# A nanobody against an HTH cro/C1-type domain-containing protein

A tryptophan on a short helix near the N-terminus was the landmark of this site on the target, an HTH cro/C1-type domain-containing protein. Hydrophobic side chains lay around it, with charged residues and exposed backbone farther out.

Target: MTNERSTSVWDALFDSPEEAENLRLRAKLMRVLTKMVRCWDLPQKDAARRLHLTQPRLSDLLNGKIDKFSLDALVNILAHTDLEVDFTVKKKSA

Starting nanobody: EVQLVESGGGLVQAGGSLRLSCVASGIDLYDHMMAWYRQPPGNERDWVATIFKTKTDYADSVKGRFTVSRDNAKNTLYLQMNSLEPEDTATYYCWDDLYQIWGQGTLVTVSS

Numbering runs sequentially along each chain, not by an antibody scheme. All structures and binding outcomes were computed, and none was tested by experiment.

At the start, nanobody residues M33 and F52 lay against that tryptophan, W10, while K53 formed a salt bridge with target D67 and CDR3 gathered around target R31. Every substitution below was in the nanobody, and each mutant was compared with the baseline, the best design up to that point.

## M33L/F52Y

M33 in CDR1 touched target V9, W10 and L13, and F52 in CDR2 touched target W10, F14, L23 and I66. The mutant was predicted to bind about as well as the starting design, which remained the baseline. L33 kept the same partners and Y52 lost only L23, so these conservative changes seemed to preserve the hydrophobic fit.

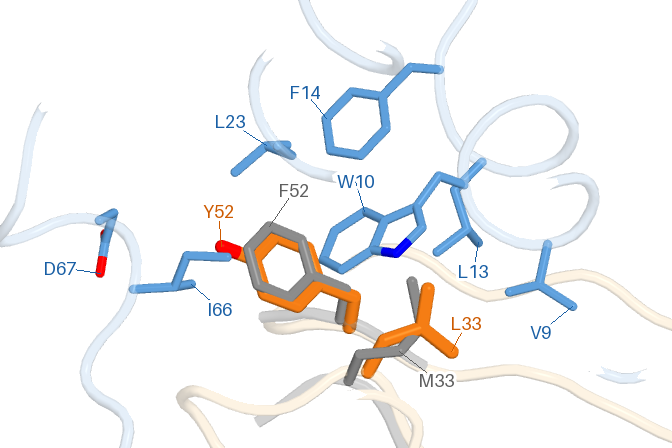
M33L and F52Y near target W10, L13 and F14, with old side chains gray, new ones orange and target residues blue. Only one of the repeated predictions is pictured each time, with dashes for its possible hydrogen bonds; the text goes by what most predictions agree on, which may be fewer bonds.

## D57Y/L98Q

D57 in CDR2 only grazed target A12 and L13. L98 in CDR3 rested on target M30 and R31, its backbone hydrogen-bonded to R31. Together the substitutions were predicted to impair binding. No reliable pose emerged, so a polar glutamine in a hydrophobic spot and a bulky tyrosine at 57 were both only suspects.

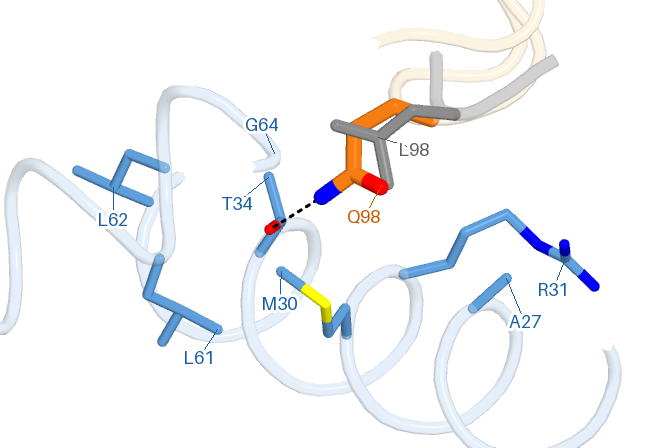
L98Q beside target A27, M30 and R31.

## Y30R/D97Q

Y30 in CDR1 leaned on target K65, while D97 in CDR3 held target R31 through a salt bridge and a backbone hydrogen bond. This mutant was predicted to bind worse. Its placement was too uncertain to read contacts, but arginine may have repelled K65, and glutamine could not supply the salt bridge this pose had used.

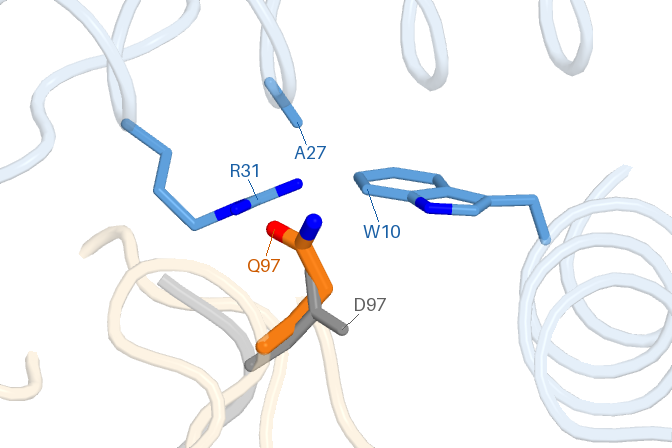
D97Q with target W10, A27 and R31.

## Y30D/M33A

These substitutions replaced the tyrosine against target K65 and the methionine against target V9, W10 and L13. Predicted binding was essentially unchanged, and the baseline stood. D30 formed a salt bridge with K65, while A33 reached only W10 and nanobody T50 and D97 picked up V9. The new contacts may have offset the smaller side chain.

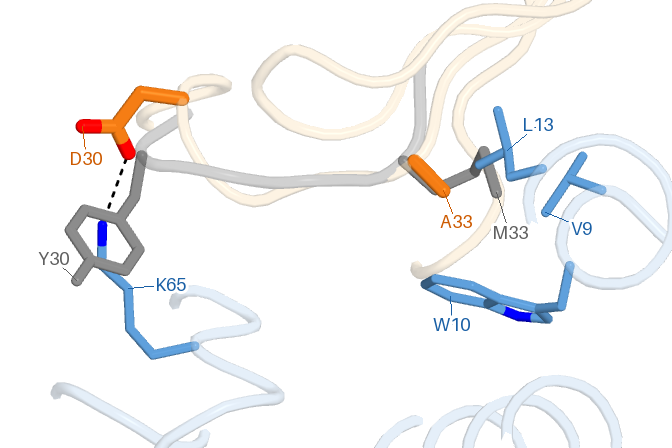
Y30D and M33A with target K65, V9, W10 and L13.

## F52Y/D57I

F52 sat among target W10, F14, L23 and I66, and D57 hardly reached target A12 and L13. The pair was predicted to improve binding and became the baseline.

The pose shifted, placing Y52 on L13, F14 and L23, and I57 on target V9 and L13. In CDR1, D28 and D31 gained hydrogen bonds to the target backbone at N63, I66 and D67. Trading a carboxylate for a hydrophobic side chain plausibly suited V9 and L13, although neither substitution was tested alone.

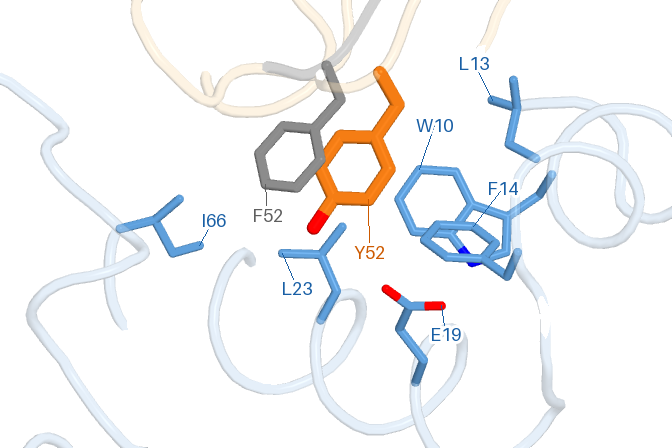
F52Y among target W10, L13, F14, L23 and I66.

## I57N/Y99V

I57 covered target V9 and L13. Y99 in CDR3 touched target T34 and G64 and hydrogen-bonded to the G64 backbone. A mutant replacing both was predicted to bind worse. N57 found the backbone of target A12, but V99 held no lasting contact, and the pose moved, breaking the recent CDR1 hydrogen bonds. One new polar contact apparently could not repay those losses.

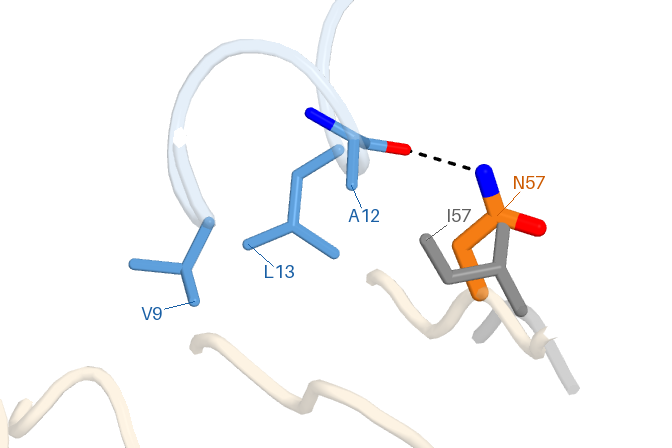
I57N beside target V9, A12 and L13.

## G26R/D97N

G26 in CDR1 lay at the fringe of target R38, L62 and N63, and D97 now only brushed target R31. This mutant was predicted to bind better, and both substitutions were carried forward.

N97 and nanobody W95 hydrogen-bonded to target E4, and L98 gained target L23. A neutral amide probably suited the acidic E4 better than aspartate did, and the shifted pose had no salt bridge at 97 to lose. R26 sat near the like-charged R38, which offered no explanation for the gain.

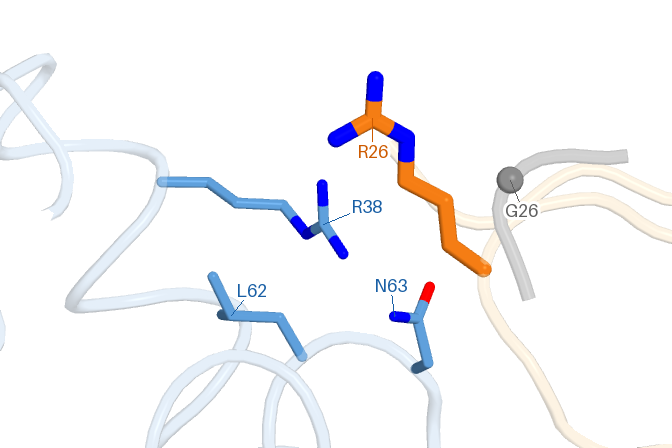
G26R near target R38, L62 and N63.

## M33L/Y99M

In this baseline, M33 touched target E4, W10, L13 and F14. Y99 lay across target A27, M30 and R31, with its backbone hydrogen-bonded to R31. The substitutions were predicted to impair binding. L33 kept only W10 and L13, and M99 merely skimmed R31 and target T34. Since M33L had been tolerated earlier, albeit in another pose, suspicion fell mainly on the lost tyrosine.

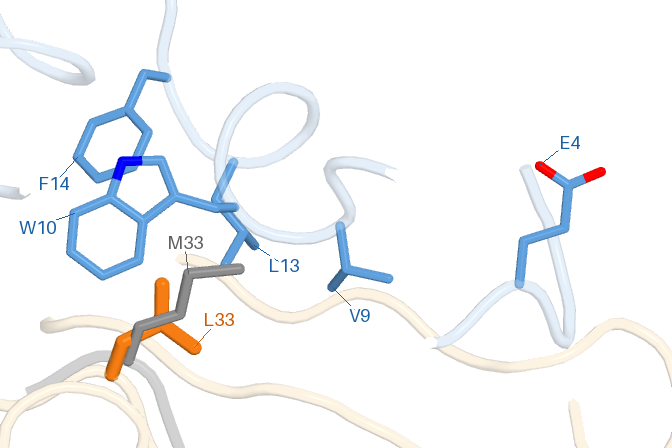
M33L with target E4, V9, W10, L13 and F14.

## Y99I/Q100Y

Y99 spanned target A27, M30 and R31, whereas its CDR3 neighbour Q100 scarcely met R31. With both replaced, the nanobody was predicted to bind worse. Y100 did settle against R31, but I99 made only glancing contact, and a shift in pose cost CDR1 its hydrogen bonds to target N63 and I66. A ring one position along evidently did not stand in for Y99.

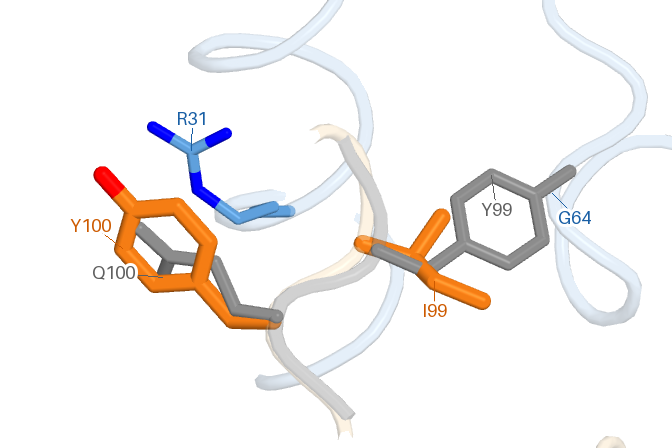
Y99I and Q100Y near target R31 and G64, with the old binder laid onto the new pose.

## M33E/K53R

M33 rested on target E4, W10, L13 and F14, and K53 in CDR2 paired with target D67. The mutant was predicted to bind far worse. R53 kept that salt bridge, and E33 made one with target R5, but E33 left W10 and F14, and nanobody W95 lost its hydrogen bond to E4. The likelier culprit was a carboxylate in a mostly hydrophobic patch, where shedding its water would be costly.

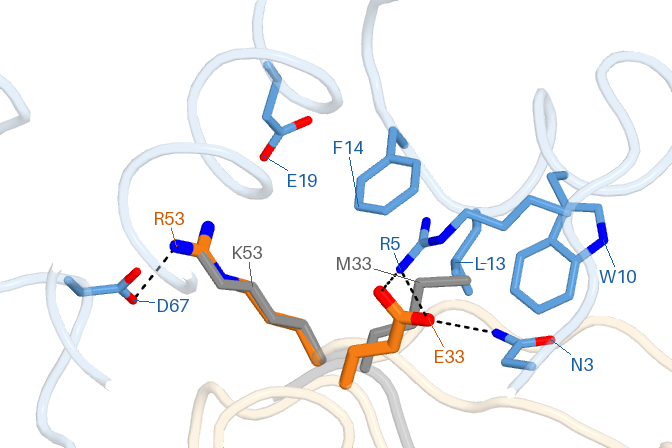
M33E and K53R with target R5, W10, L13, F14 and D67.

## R26G/Y99F

R26 stood close to target R38, and Y99 lay on target A27, M30 and R31. This combination was predicted to impair binding. G26 removed the like-charge pairing, but F99 moved to target M30, T34, N63 and G64, and D28 and D31 lost their hydrogen bonds to the target backbone. The tyrosine hydroxyl may have mattered, though no contact showed how.

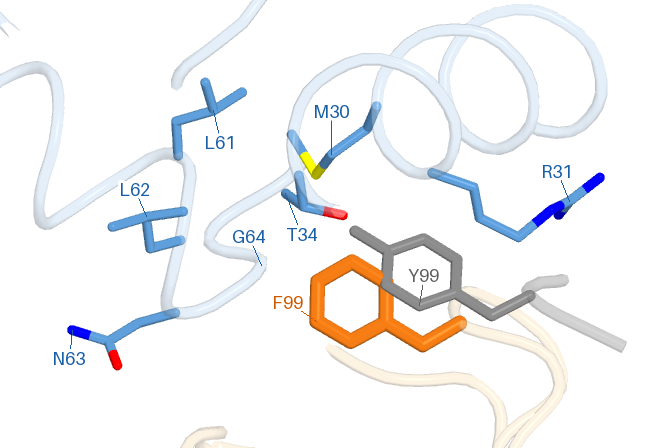
Y99F among target M30, R31, T34, N63 and G64.

## D31H/Y99L

D31 hydrogen-bonded to the backbone of target I66 and D67 while sitting near the negative charge of D67. Y99 still covered target A27, M30 and R31. Changing both was predicted to impair binding. H31 touched D67 without those hydrogen bonds, L99 made little contact, and the K53 salt bridge disappeared. Leucine seemed another poor stand-in for tyrosine, though histidine may have shared the blame.

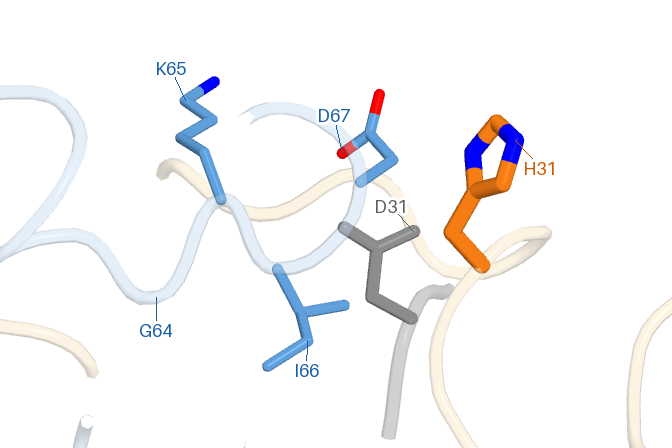
D31H beside target G64, K65, I66 and D67.

## L98Y/Y99W

L98 nestled against target L23 and A27, next to Y99 on target A27, M30 and R31. With both enlarged, the nanobody was predicted to bind much worse. The pose shifted, Y98 took over A27 and M30, and W99 was left with faint contacts around target T34, R38 and L62. CDR1 also lost hydrogen bonds. The larger rings probably could not fit the original arrangement together.

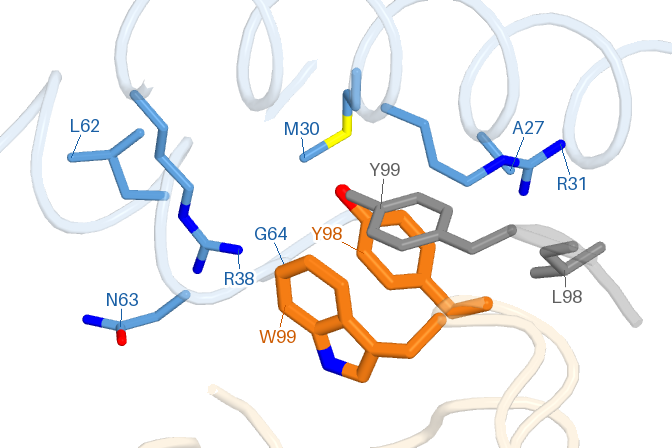
L98Y and Y99W with target A27, M30, R31, R38 and L62.

## R26K/K55L

R26 was near target R38, while K55 in CDR2 lay along target L13 and formed a salt bridge with target D15. These substitutions were predicted to impair binding severely. The model gave no trustworthy pose. Because lysine kept the charge at 26, losing the D15 salt bridge was the more natural explanation, though an unconfirmed one.

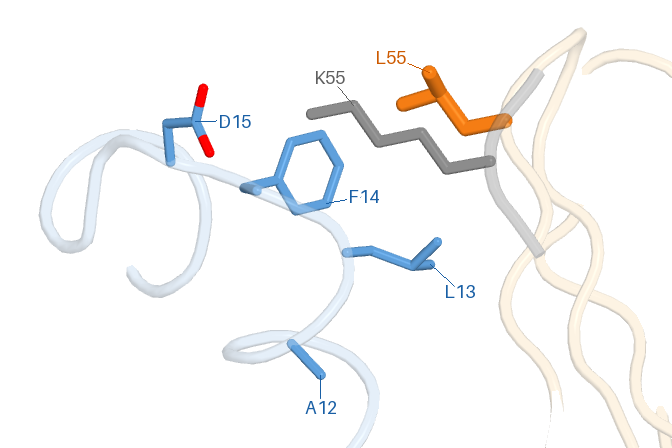
K55L near target A12, L13, F14 and D15.

## R26G/D31S

Each old residue faced a like charge, R26 near target R38 and D31 near target D67, although D31 also hydrogen-bonded to the target backbone. The mutant was predicted to bind better and took over as the baseline.

G26 made only light contact, and S31 touched D67 without the hydrogen bonds. Relief of repulsion at either site or both probably outweighed that loss. The result also suggested that Y99F had been the liability in R26G/Y99F.

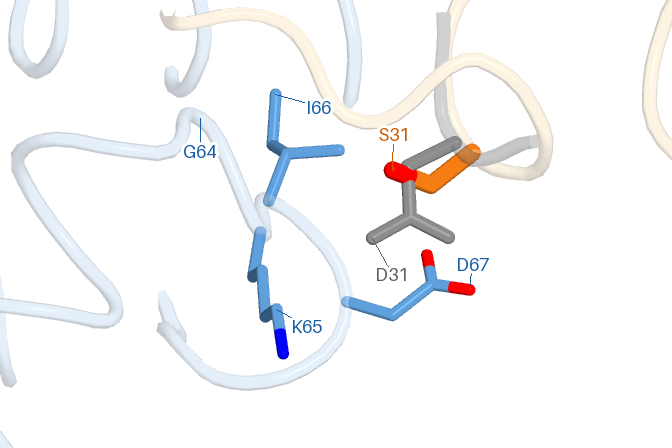
D31S next to target G64, K65, I66 and D67.

## S31G/L98I

S31 touched target D67, and L98 touched target L23 and A27. This pair was predicted to bind worse. I98 kept both partners, while G31 had almost no hold on D67. Glycine may have loosened CDR1, or isoleucine's branching may have fitted less well, but the contacts did not settle it.

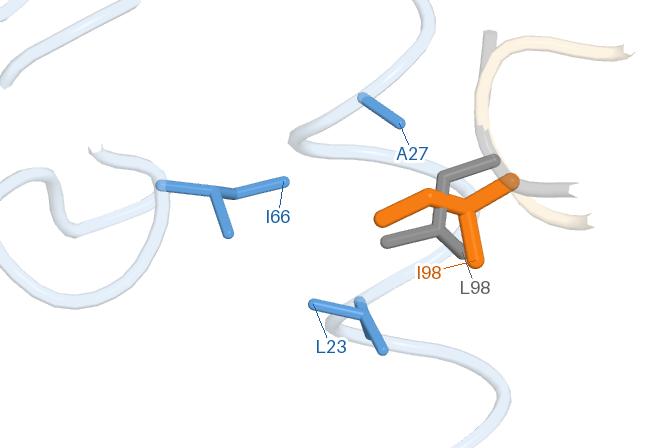
L98I against target L23, A27 and I66.

## The best design

The R26G/D31S mutant was the best overall. It differed from the start by D31S/F52Y/D57I/D97N and was predicted to bind far better, with a confidently modelled interface.

Final nanobody: EVQLVESGGGLVQAGGSLRLSCVASGIDLYSHMMAWYRQPPGNERDWVATIYKTKTIYADSVKGRFTVSRDNAKNTLYLQMNSLEPEDTATYYCWDNLYQIWGQGTLVTVSS

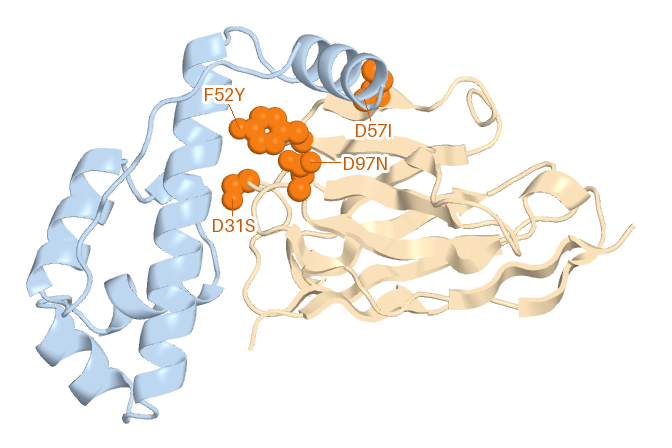
The whole final complex, with the target pale blue, the binder pale orange and side chains that differ from the start as orange spheres.

## What the target wanted

The predictions favored hydrophobic cover for target V9, W10, L13, F14 and L23, supplied by nanobody M33, W47, T50, Y52 and I57. In CDR3 they favored L98 against target L23 and A27, and Y99 across target A27, M30 and R31. Every mutant replacing Y99 was predicted to bind worse, although each carried a second substitution.

Around the rim, the favored design paired opposite charges: nanobody K53 with target D67, K55 with target D15, and E1 with target R38. Nanobody D28 and H32 hydrogen-bonded to the target backbone at N63 and G64. A small neutral serine suited position 31, and asparagine was retained at 97, though its contact with target E4 did not persist.

The predictions argued against a carboxylate at 33, enlarging 98 and 99 together, removing the charge at 55, and keeping like charges beside both target R38 and D67. Because the substitutions came in pairs, each of these preferences remained an inference.